Biochemist: The target is a DUF5643 domain-containing protein from Clostridium: MLKIDTKEIKLNNSFTLENGEKIILEKYTSNALGQNIFCRVENYNKNESYDIALRGTDDLGNKVGFFMKRSSKDSMVLRYSNIDRNLDENAKELILTPYAVKFPEQGGKLSNDFEQVGEEFKISLE

The starting design is a 65-residue minibinder: MSIAEKIKKEAEKALEKGESLKSVYKKYKNSDDVLERQLAKMVLKVKSKKSLEKIVKAFSKRHEN

Computed backbone of the complex, before any changes:
Amino acid sequence: MLKIDTKEIKLNNSFTLENGEKIILEKYTSNALGQNIFCRVENYNKNESYDIALRGTDDLGNKVGFFMKRSSKDSMVLRYSNIDRNLDENAKELILTPYAVKFPEQGGKLSNDFEQVGEEFKISLE
Amino acid sequence: MSIAEKIKKEAEKALEKGESLKSVYKKYKNSDDVLERQLAKMVLKVKSKKSLEKIVKAFSKRHEN
Repeated sequence: MLKIDTKEIKLNNSFTLENGEKIILEKYTSNALGQNIFCRVENYNKNESYDIALRGTDDLGNKVGFFMKRSSKDSMVLRYSNIDRNLDENAKELILTPYAVKFPEQGGKLSNDFEQVGEEFKISLE
Repeated sequence: MSIAEKIKKEAEKALEKGESLKSVYKKYKNSDDVLERQLAKMVLKVKSKKSLEKIVKAFSKRHEN
């Protein structure tokens, strides 16, 4: 059985969306396949859905972002995404702020009108 | 298989048969995954592979990059 070395960091941050859903960040993982933040969802609201991003920088000043990859009634996964570069291997801290935007009721284009929905927080990577 | 690849393949099959994407939408509209619901809604009125590709690329850039 092949295993990939995975670094796991326990998280204890949360924020609440305008639809009443509470997003509780539980774990950051890093391995050869990428970086993810695993979340628990409380007060799931199927009728009013939000797109979520965690945006900020590492301690070296590089831009970082985590974007929704999967969701369910009780969980969500946010994945590191940056077209230009991988997360810097020398980064020791992530400084992130939660943002959200309501998914459009009508189909078509994704909205970019993200608004801050939580306080800035830090993830120590060491 | 990513959400984008899965829905794109099903949508392409329907478009190749000259069908609307109502069947794809019905399949995903009640999914517990908000991204499946949203992408199915975004593609619902698409009538060409070109338009489908644009929507799927934008979705993938944000959520599956």

Where do they meet?

Structural biologist: All structures and binding effects here are computed, not measured. The binder's helix 3 and the loop before it lie against the target's strand residues Met68 to Ser71 and its loop from Phe103 to Leu110. From helix 4, binder Arg62 and His63 reach target Asp51.

Biochemist: Is tyrosine in place of the binder's Arg62 bad news for binding?

Structural biologist: Yes, binding is predicted to weaken. Arginine forms a salt bridge with target Asp51, hydrogen-bonds to Asn112 and the Ser111 backbone, and rests against Leu110 and Phe114. Uncharged tyrosine loses all of that and only grazes target Phe67 and Met68. The starting design remains the incumbent, our best so far.

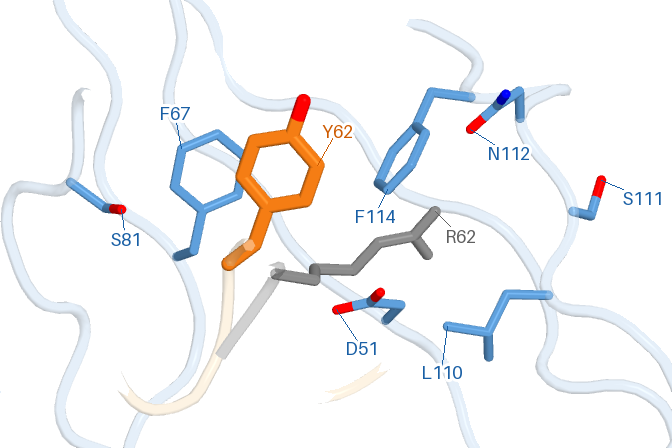
Tyrosine (orange) in place of Arg62 (gray), with target residues including Asp51, Phe67 and Asn112 in blue. Throughout, dashed lines are the polar contacts of just the one model drawn; the text follows the consensus of the predictions, so the two can differ.

Biochemist: Are tyrosine in place of Leu35 and phenylalanine in place of Arg62 likely to make the binder stickier?

Structural biologist: No, it is predicted to be far less sticky. The pair removes a leucine lying against target Met68 and Lys69, along with the arginine's charge. No reliable pose emerges, so I can't describe new contacts or divide the blame.

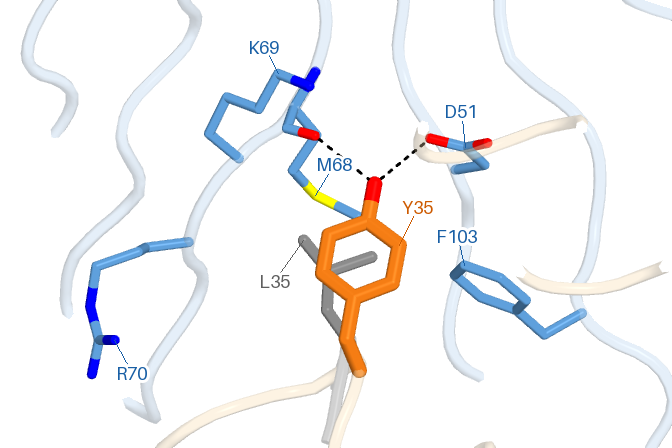
Tyrosine in place of Leu35, with target Met68, Lys69 and Phe103.

Biochemist: Which direction does binding move with isoleucine in place of Ala58?

Structural biologist: Downward, in the prediction. Either residue on helix 4 only brushes target Leu110, but binder His63 loses its hydrogen bond to the target's Met68 backbone. Isoleucine branches close to the main chain and may suit this helix less well.

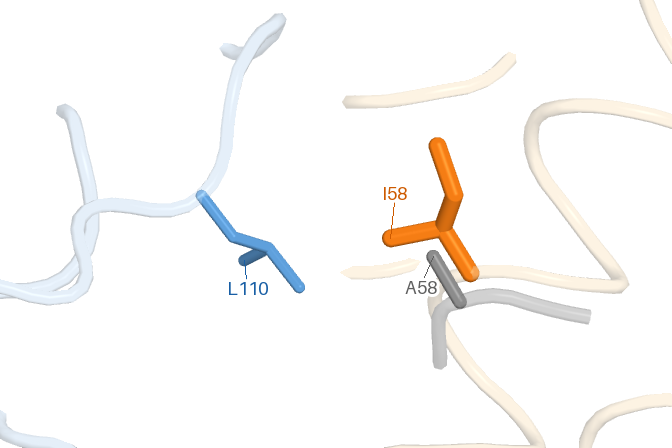
Isoleucine in place of Ala58, with target Leu110.

Biochemist: Is it bad news to put glutamate in place of Ile3 and valine in place of Gln38?

Structural biologist: No, it's good news: predicted binding improves, and this variant becomes the incumbent. On helix 1, Ile3 hardly reaches target Lys69, and glutamate makes no lasting contact. On helix 3, valine meets target Phe103 as glutamine does, perhaps giving the ring a better nonpolar partner. Binder Leu35 also gains contact with that ring, and binder Val34 forms a backbone-to-backbone hydrogen bond with target Ser71. This variant alone can't assign credit to either mutation.

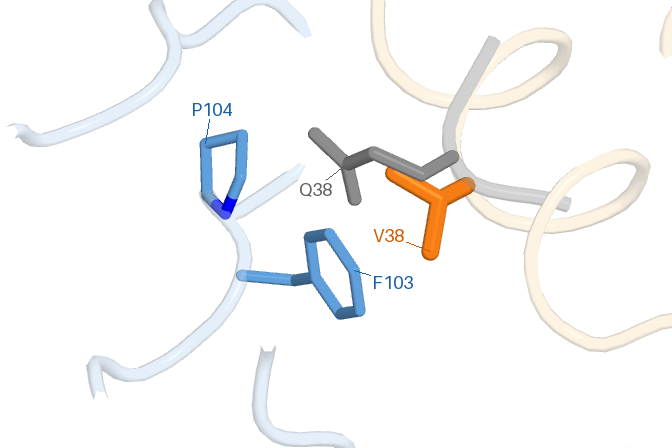
Valine in place of Gln38, with target Phe103 and Pro104.

Biochemist: Is histidine in place of Phe59 likely to make the binder stickier?

Structural biologist: No, the prediction is much less sticky. Both rings only skim target Leu110, so direct contact explains little. Helix 3 loses contacts with target Pro104, Gln106 and Gly107, suggesting that this helix 4 phenylalanine supports the binder's shape in a way the more polar histidine can't.

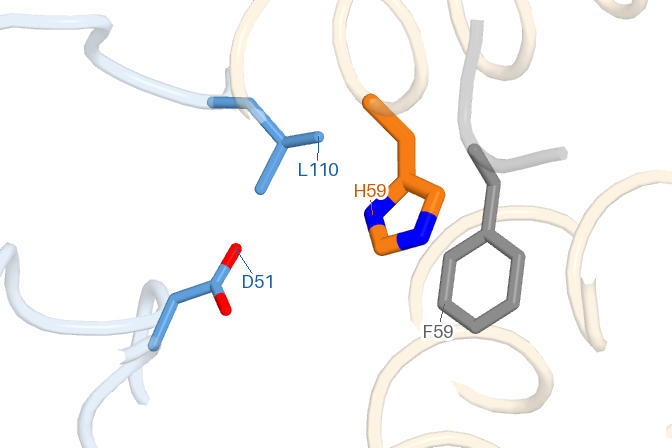
Histidine in place of Phe59, with target Asp51 and Leu110.

Biochemist: Which way does binding go with serine in place of Val34?

Structural biologist: Sharply downward, as modelled. This helix 3 valine sits against target Ser71 and Phe103. Serine hydrogen-bonds to Ser71 but gives up both packing contacts, and a polar bond apparently can't replace nonpolar cover beside the ring.

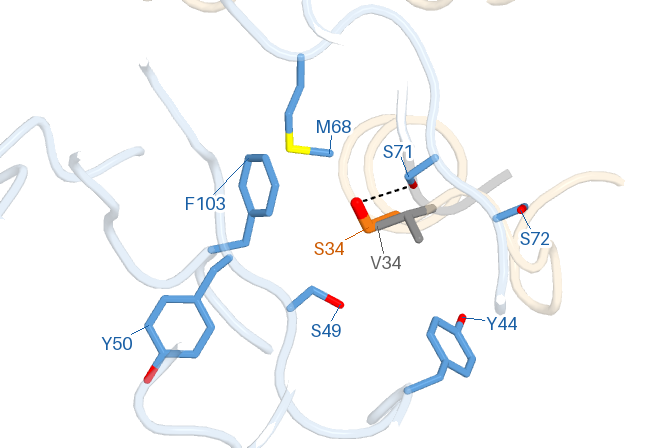
Serine in place of Val34, with target Ser49, Ser71 and Phe103.

Biochemist: Is arginine in place of Ala58 bad news?

Structural biologist: Neither good nor bad: predicted binding is about the same, and the incumbent keeps alanine. Arginine also only brushes target Leu110. Since this long, helix-friendly residue is tolerated, isoleucine's problem is probably shape more than size.

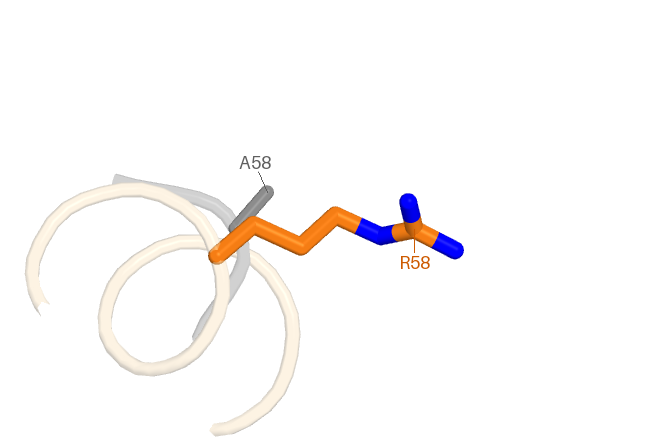
Arginine in place of Ala58, with no target residue near enough to be drawn.

Biochemist: Would lysine in place of Arg62, with threonine in place of His63, make the binder stickier?

Structural biologist: No, it is expected to be far less sticky. Both original residues bond to target Asp51, and histidine also engages the target's Phe103 and Met68 backbone. The pose shifts, leaving lysine against target Ile83 and threonine by target Lys63, Val64, Gly65 and Ser81. A positive charge alone seems insufficient to hold Asp51 when both positions change.

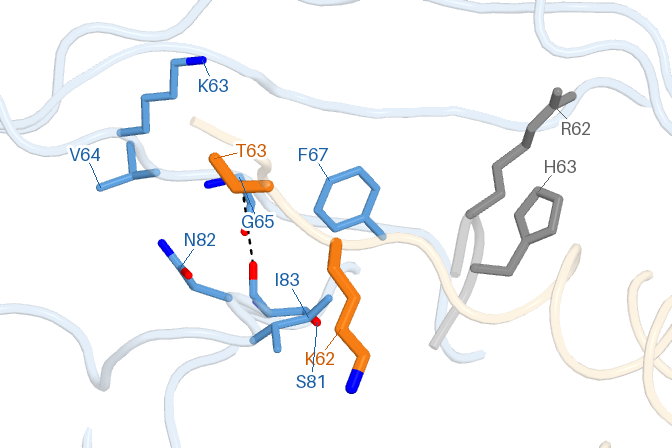
Lysine in place of Arg62 and threonine in place of His63, with the old binder laid onto the new pose beside target Gly65, Ser81 and Ile83.

Biochemist: Where does binding move with glutamine in place of Leu35?

Structural biologist: Downward, by the prediction. From helix 3, leucine spans target Met68, Lys69 and Phe103. Glutamine retains only Met68, adding a hydrogen bond to its backbone. The broader hydrophobic contact appears to be worth more.

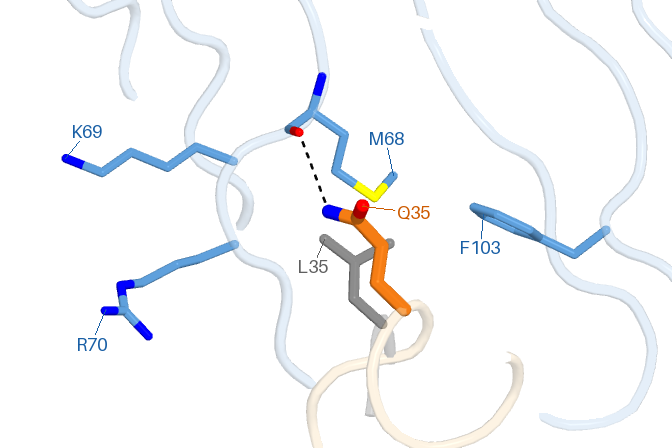
Glutamine in place of Leu35, with target Met68, Lys69 and Phe103.

Biochemist: Is arginine in place of Lys41 bad news for binding?

Structural biologist: No, it is predicted to be good news, and arginine joins the incumbent. This helix 3 position keeps its contacts with target Glu105 and Gln106 and its backbone bond to Gly107, while adding a hydrogen bond to the Pro104 backbone. The charge is unchanged, so the gain plausibly reflects arginine's reach and extra hydrogen-bond donors.

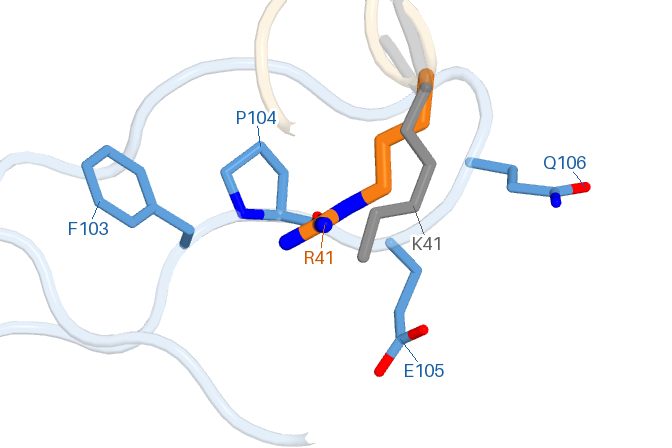
Arginine in place of Lys41, with target Pro104, Glu105 and Gln106.

Biochemist: Is the binder likely to be stickier with leucine in place of both Arg41 and Arg62?

Structural biologist: No, far less sticky in the prediction. Binder Leu41 scarcely reaches target Pro104 through Gln106. Binder Leu62 touches target Leu110 and Asn112, but can supply neither the Asp51 salt bridge nor the side-chain hydrogen bonds. Both sites lose polar anchoring, though their separate costs are unknown.

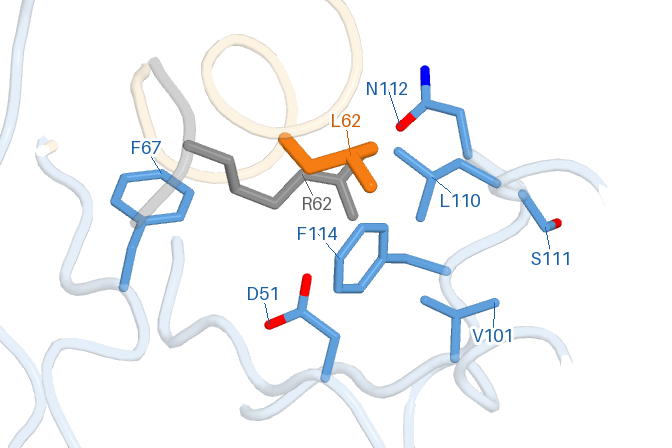
Leucine in place of Arg62, with target Asp51, Leu110 and Asn112.

Biochemist: Which direction does binding take with asparagine in place of Met42?

Structural biologist: Steeply downward, as computed. Methionine stretches from helix 3 to target Pro104 and Leu110. The shorter, polar asparagine trades those contacts for a hydrogen bond to the target's Gly108 backbone. The pose shifts and the backbone bonds to target Ser71 and Gly107 disappear, so methionine probably helps seat the helix.

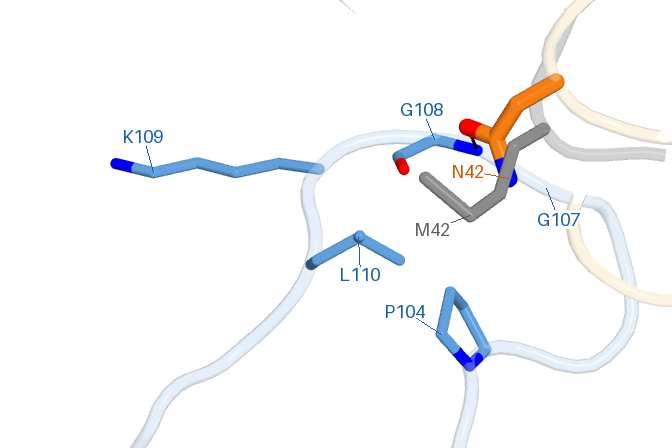
Asparagine in place of Met42, with target Pro104, Gly108 and Leu110.

Biochemist: Are tyrosine in place of Leu35 and histidine in place of Arg41 bad news together?

Structural biologist: Yes, very bad news for predicted binding. They replace the leucine against target Met68, Lys69 and Phe103 and the arginine holding the Pro104 loop. The pose is too uncertain to read contacts from. Both variants containing Tyr35 share that problem, which hints at crowding, but each carries a second mutation.

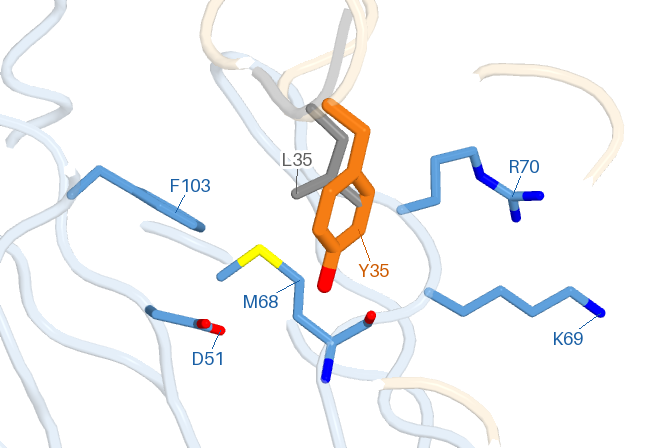
Tyrosine in place of Leu35, with the variant laid onto the earlier design's pose beside target Met68, Lys69 and Phe103.

Biochemist: Should asparagine in place of Val38, plus aspartate in place of Glu64, make the binder stickier?

Structural biologist: No, it is modelled as much less sticky. Asparagine still meets target Phe103 and adds a hydrogen bond to Ser49. In the binder's tail, aspartate exchanges a glancing contact with target Arg79 for hydrogen bonds to Ser81 and the Asn82 and Ile83 backbones. Helix 3, however, loses contacts with target Gln106 and Gly107. The new bonds apparently don't compensate, whichever mutation is responsible.

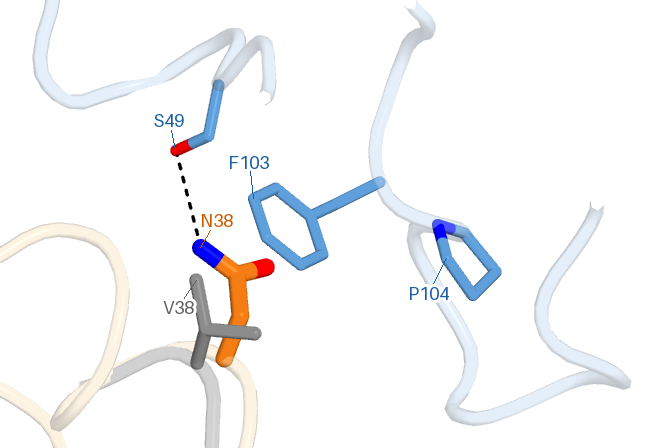
Asparagine in place of Val38, with target Ser49, Phe103 and Pro104.

Biochemist: Which way does binding move with glutamine back in place of Val38?

Structural biologist: Far downward, in the prediction. Glutamine still touches target Phe103, but binder Arg41 loses its backbone bond to target Gly107, and binder Leu44 leaves target Gln106. Because the binder keeps Glu3, this isolates valine's value. A compact, nonpolar side chain probably lets the target loop settle against helix 3.

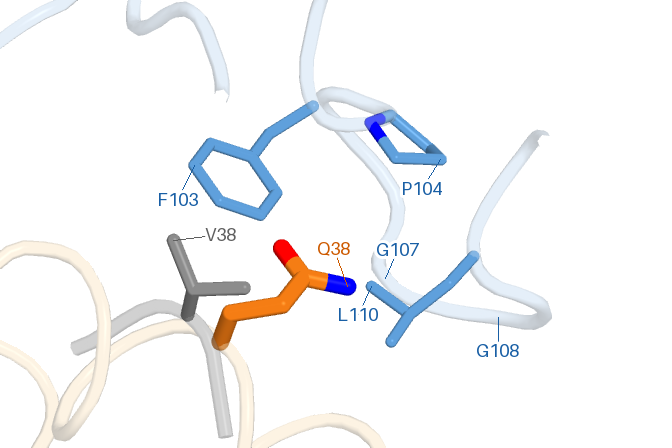
Glutamine in place of Val38, with target Phe103, Pro104 and Gly107.

Biochemist: Is histidine in place of Arg41 bad news on its own?

Structural biologist: Yes, the predicted loss is large. Histidine keeps contact with target Gln106 but loses Glu105 and the bonds to Pro104 and Gly107. Shorter and mostly uncharged, it seems unable to lie along the loop as lysine and arginine do.

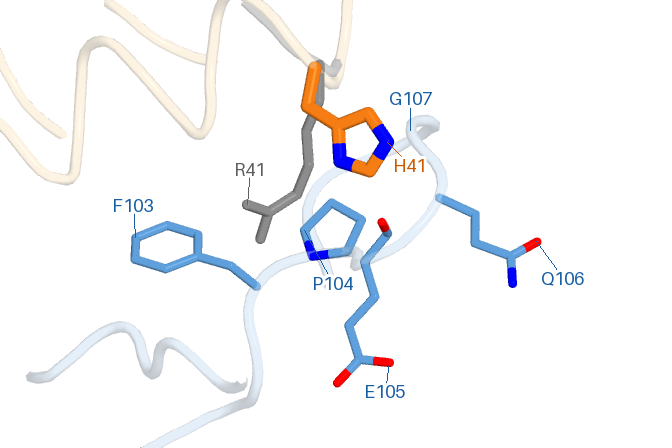
Histidine in place of Arg41, with target Pro104, Glu105, Gln106 and Gly107.

Biochemist: Is glutamate in place of Asp33 likely to make the binder stickier?

Structural biologist: Yes, it is predicted to be stickier, and this variant becomes the incumbent. In the loop before helix 3, either acid hydrogen-bonds to the target's Ser71 backbone. Glutamate also rests against target Arg70. Its extra methylene presumably supplies the reach, and the charges are complementary, although no salt bridge appears.

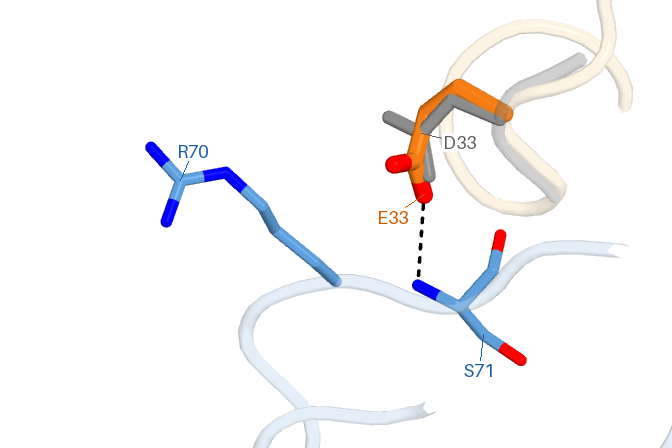
Glutamate in place of Asp33, with target Arg70 and Ser71.

Biochemist: Which direction does binding move with isoleucine in place of Leu35 and tyrosine in place of Met42?

Structural biologist: Strongly downward, as modelled, so the incumbent stands. Isoleucine keeps target Met68 but loses Lys69 and Phe103. Tyrosine keeps target Leu110 but swaps Pro104 for Gly107 and Gly108, while binder Arg41 loses its hold on target Gln106 and Gly107. Shape seems to matter as well as hydrophobicity, though the two effects can't be separated.

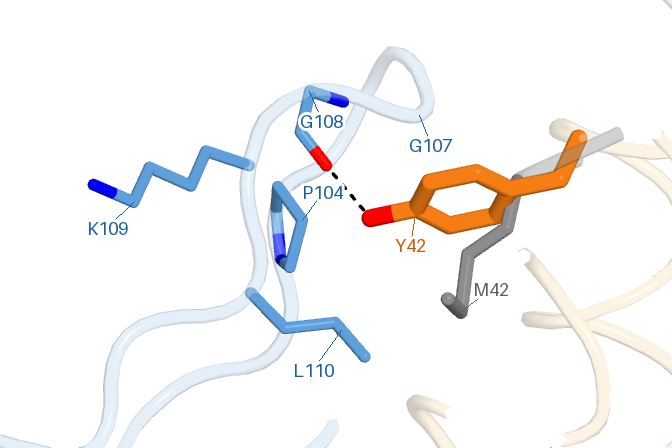
Tyrosine in place of Met42, with target Pro104, Gly107, Gly108 and Leu110.

Biochemist: Which design comes out best overall?

Structural biologist: The one with glutamate in place of both Ile3 and Asp33, valine in place of Gln38 and arginine in place of Lys41. It is predicted to bind far better than the start, with a confidently modelled interface: MSEAEKIKKEAEKALEKGESLKSVYKKYKNSDEVLERVLARMVLKVKSKKSLEKIVKAFSKRHEN

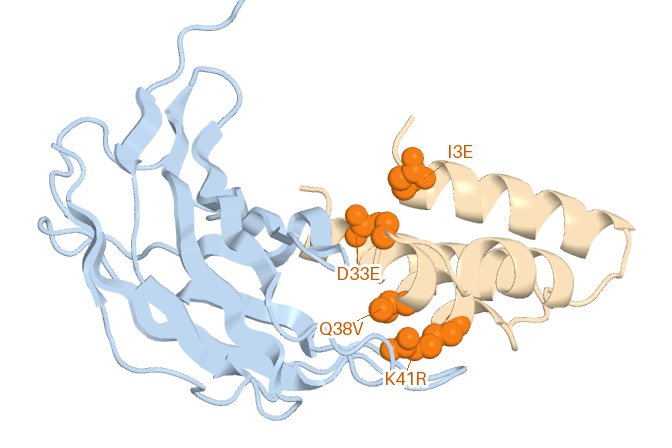
The whole final complex, with the target pale blue, the binder pale orange and the side chains that differ from the start as orange spheres.

Biochemist: What does this target want from a binder?

Structural biologist: The predictions favor a fitted, nonpolar face on helix 3: binder Val34, Leu35 and Val38 around target Phe103, and binder Met42 against target Pro104 and Leu110. Around that face they favor polar side chains with reach: binder Glu33 at target Arg70 and Ser71, binder Arg41 along the target's Pro104 loop, and binder Arg62 and His63 at target Asp51. The binder's Phe59 is worth keeping despite little direct contact, while its position 58 accepts alanine or arginine better than isoleucine.

They disfavor polar residues on the nonpolar face, even ones that add hydrogen bonds, and the variants with rings or leucine replacing either anchoring arginine. Many weaker variants also lose contacts with target Gln106 and Gly107, so avoid mutations that loosen that loop from helix 3.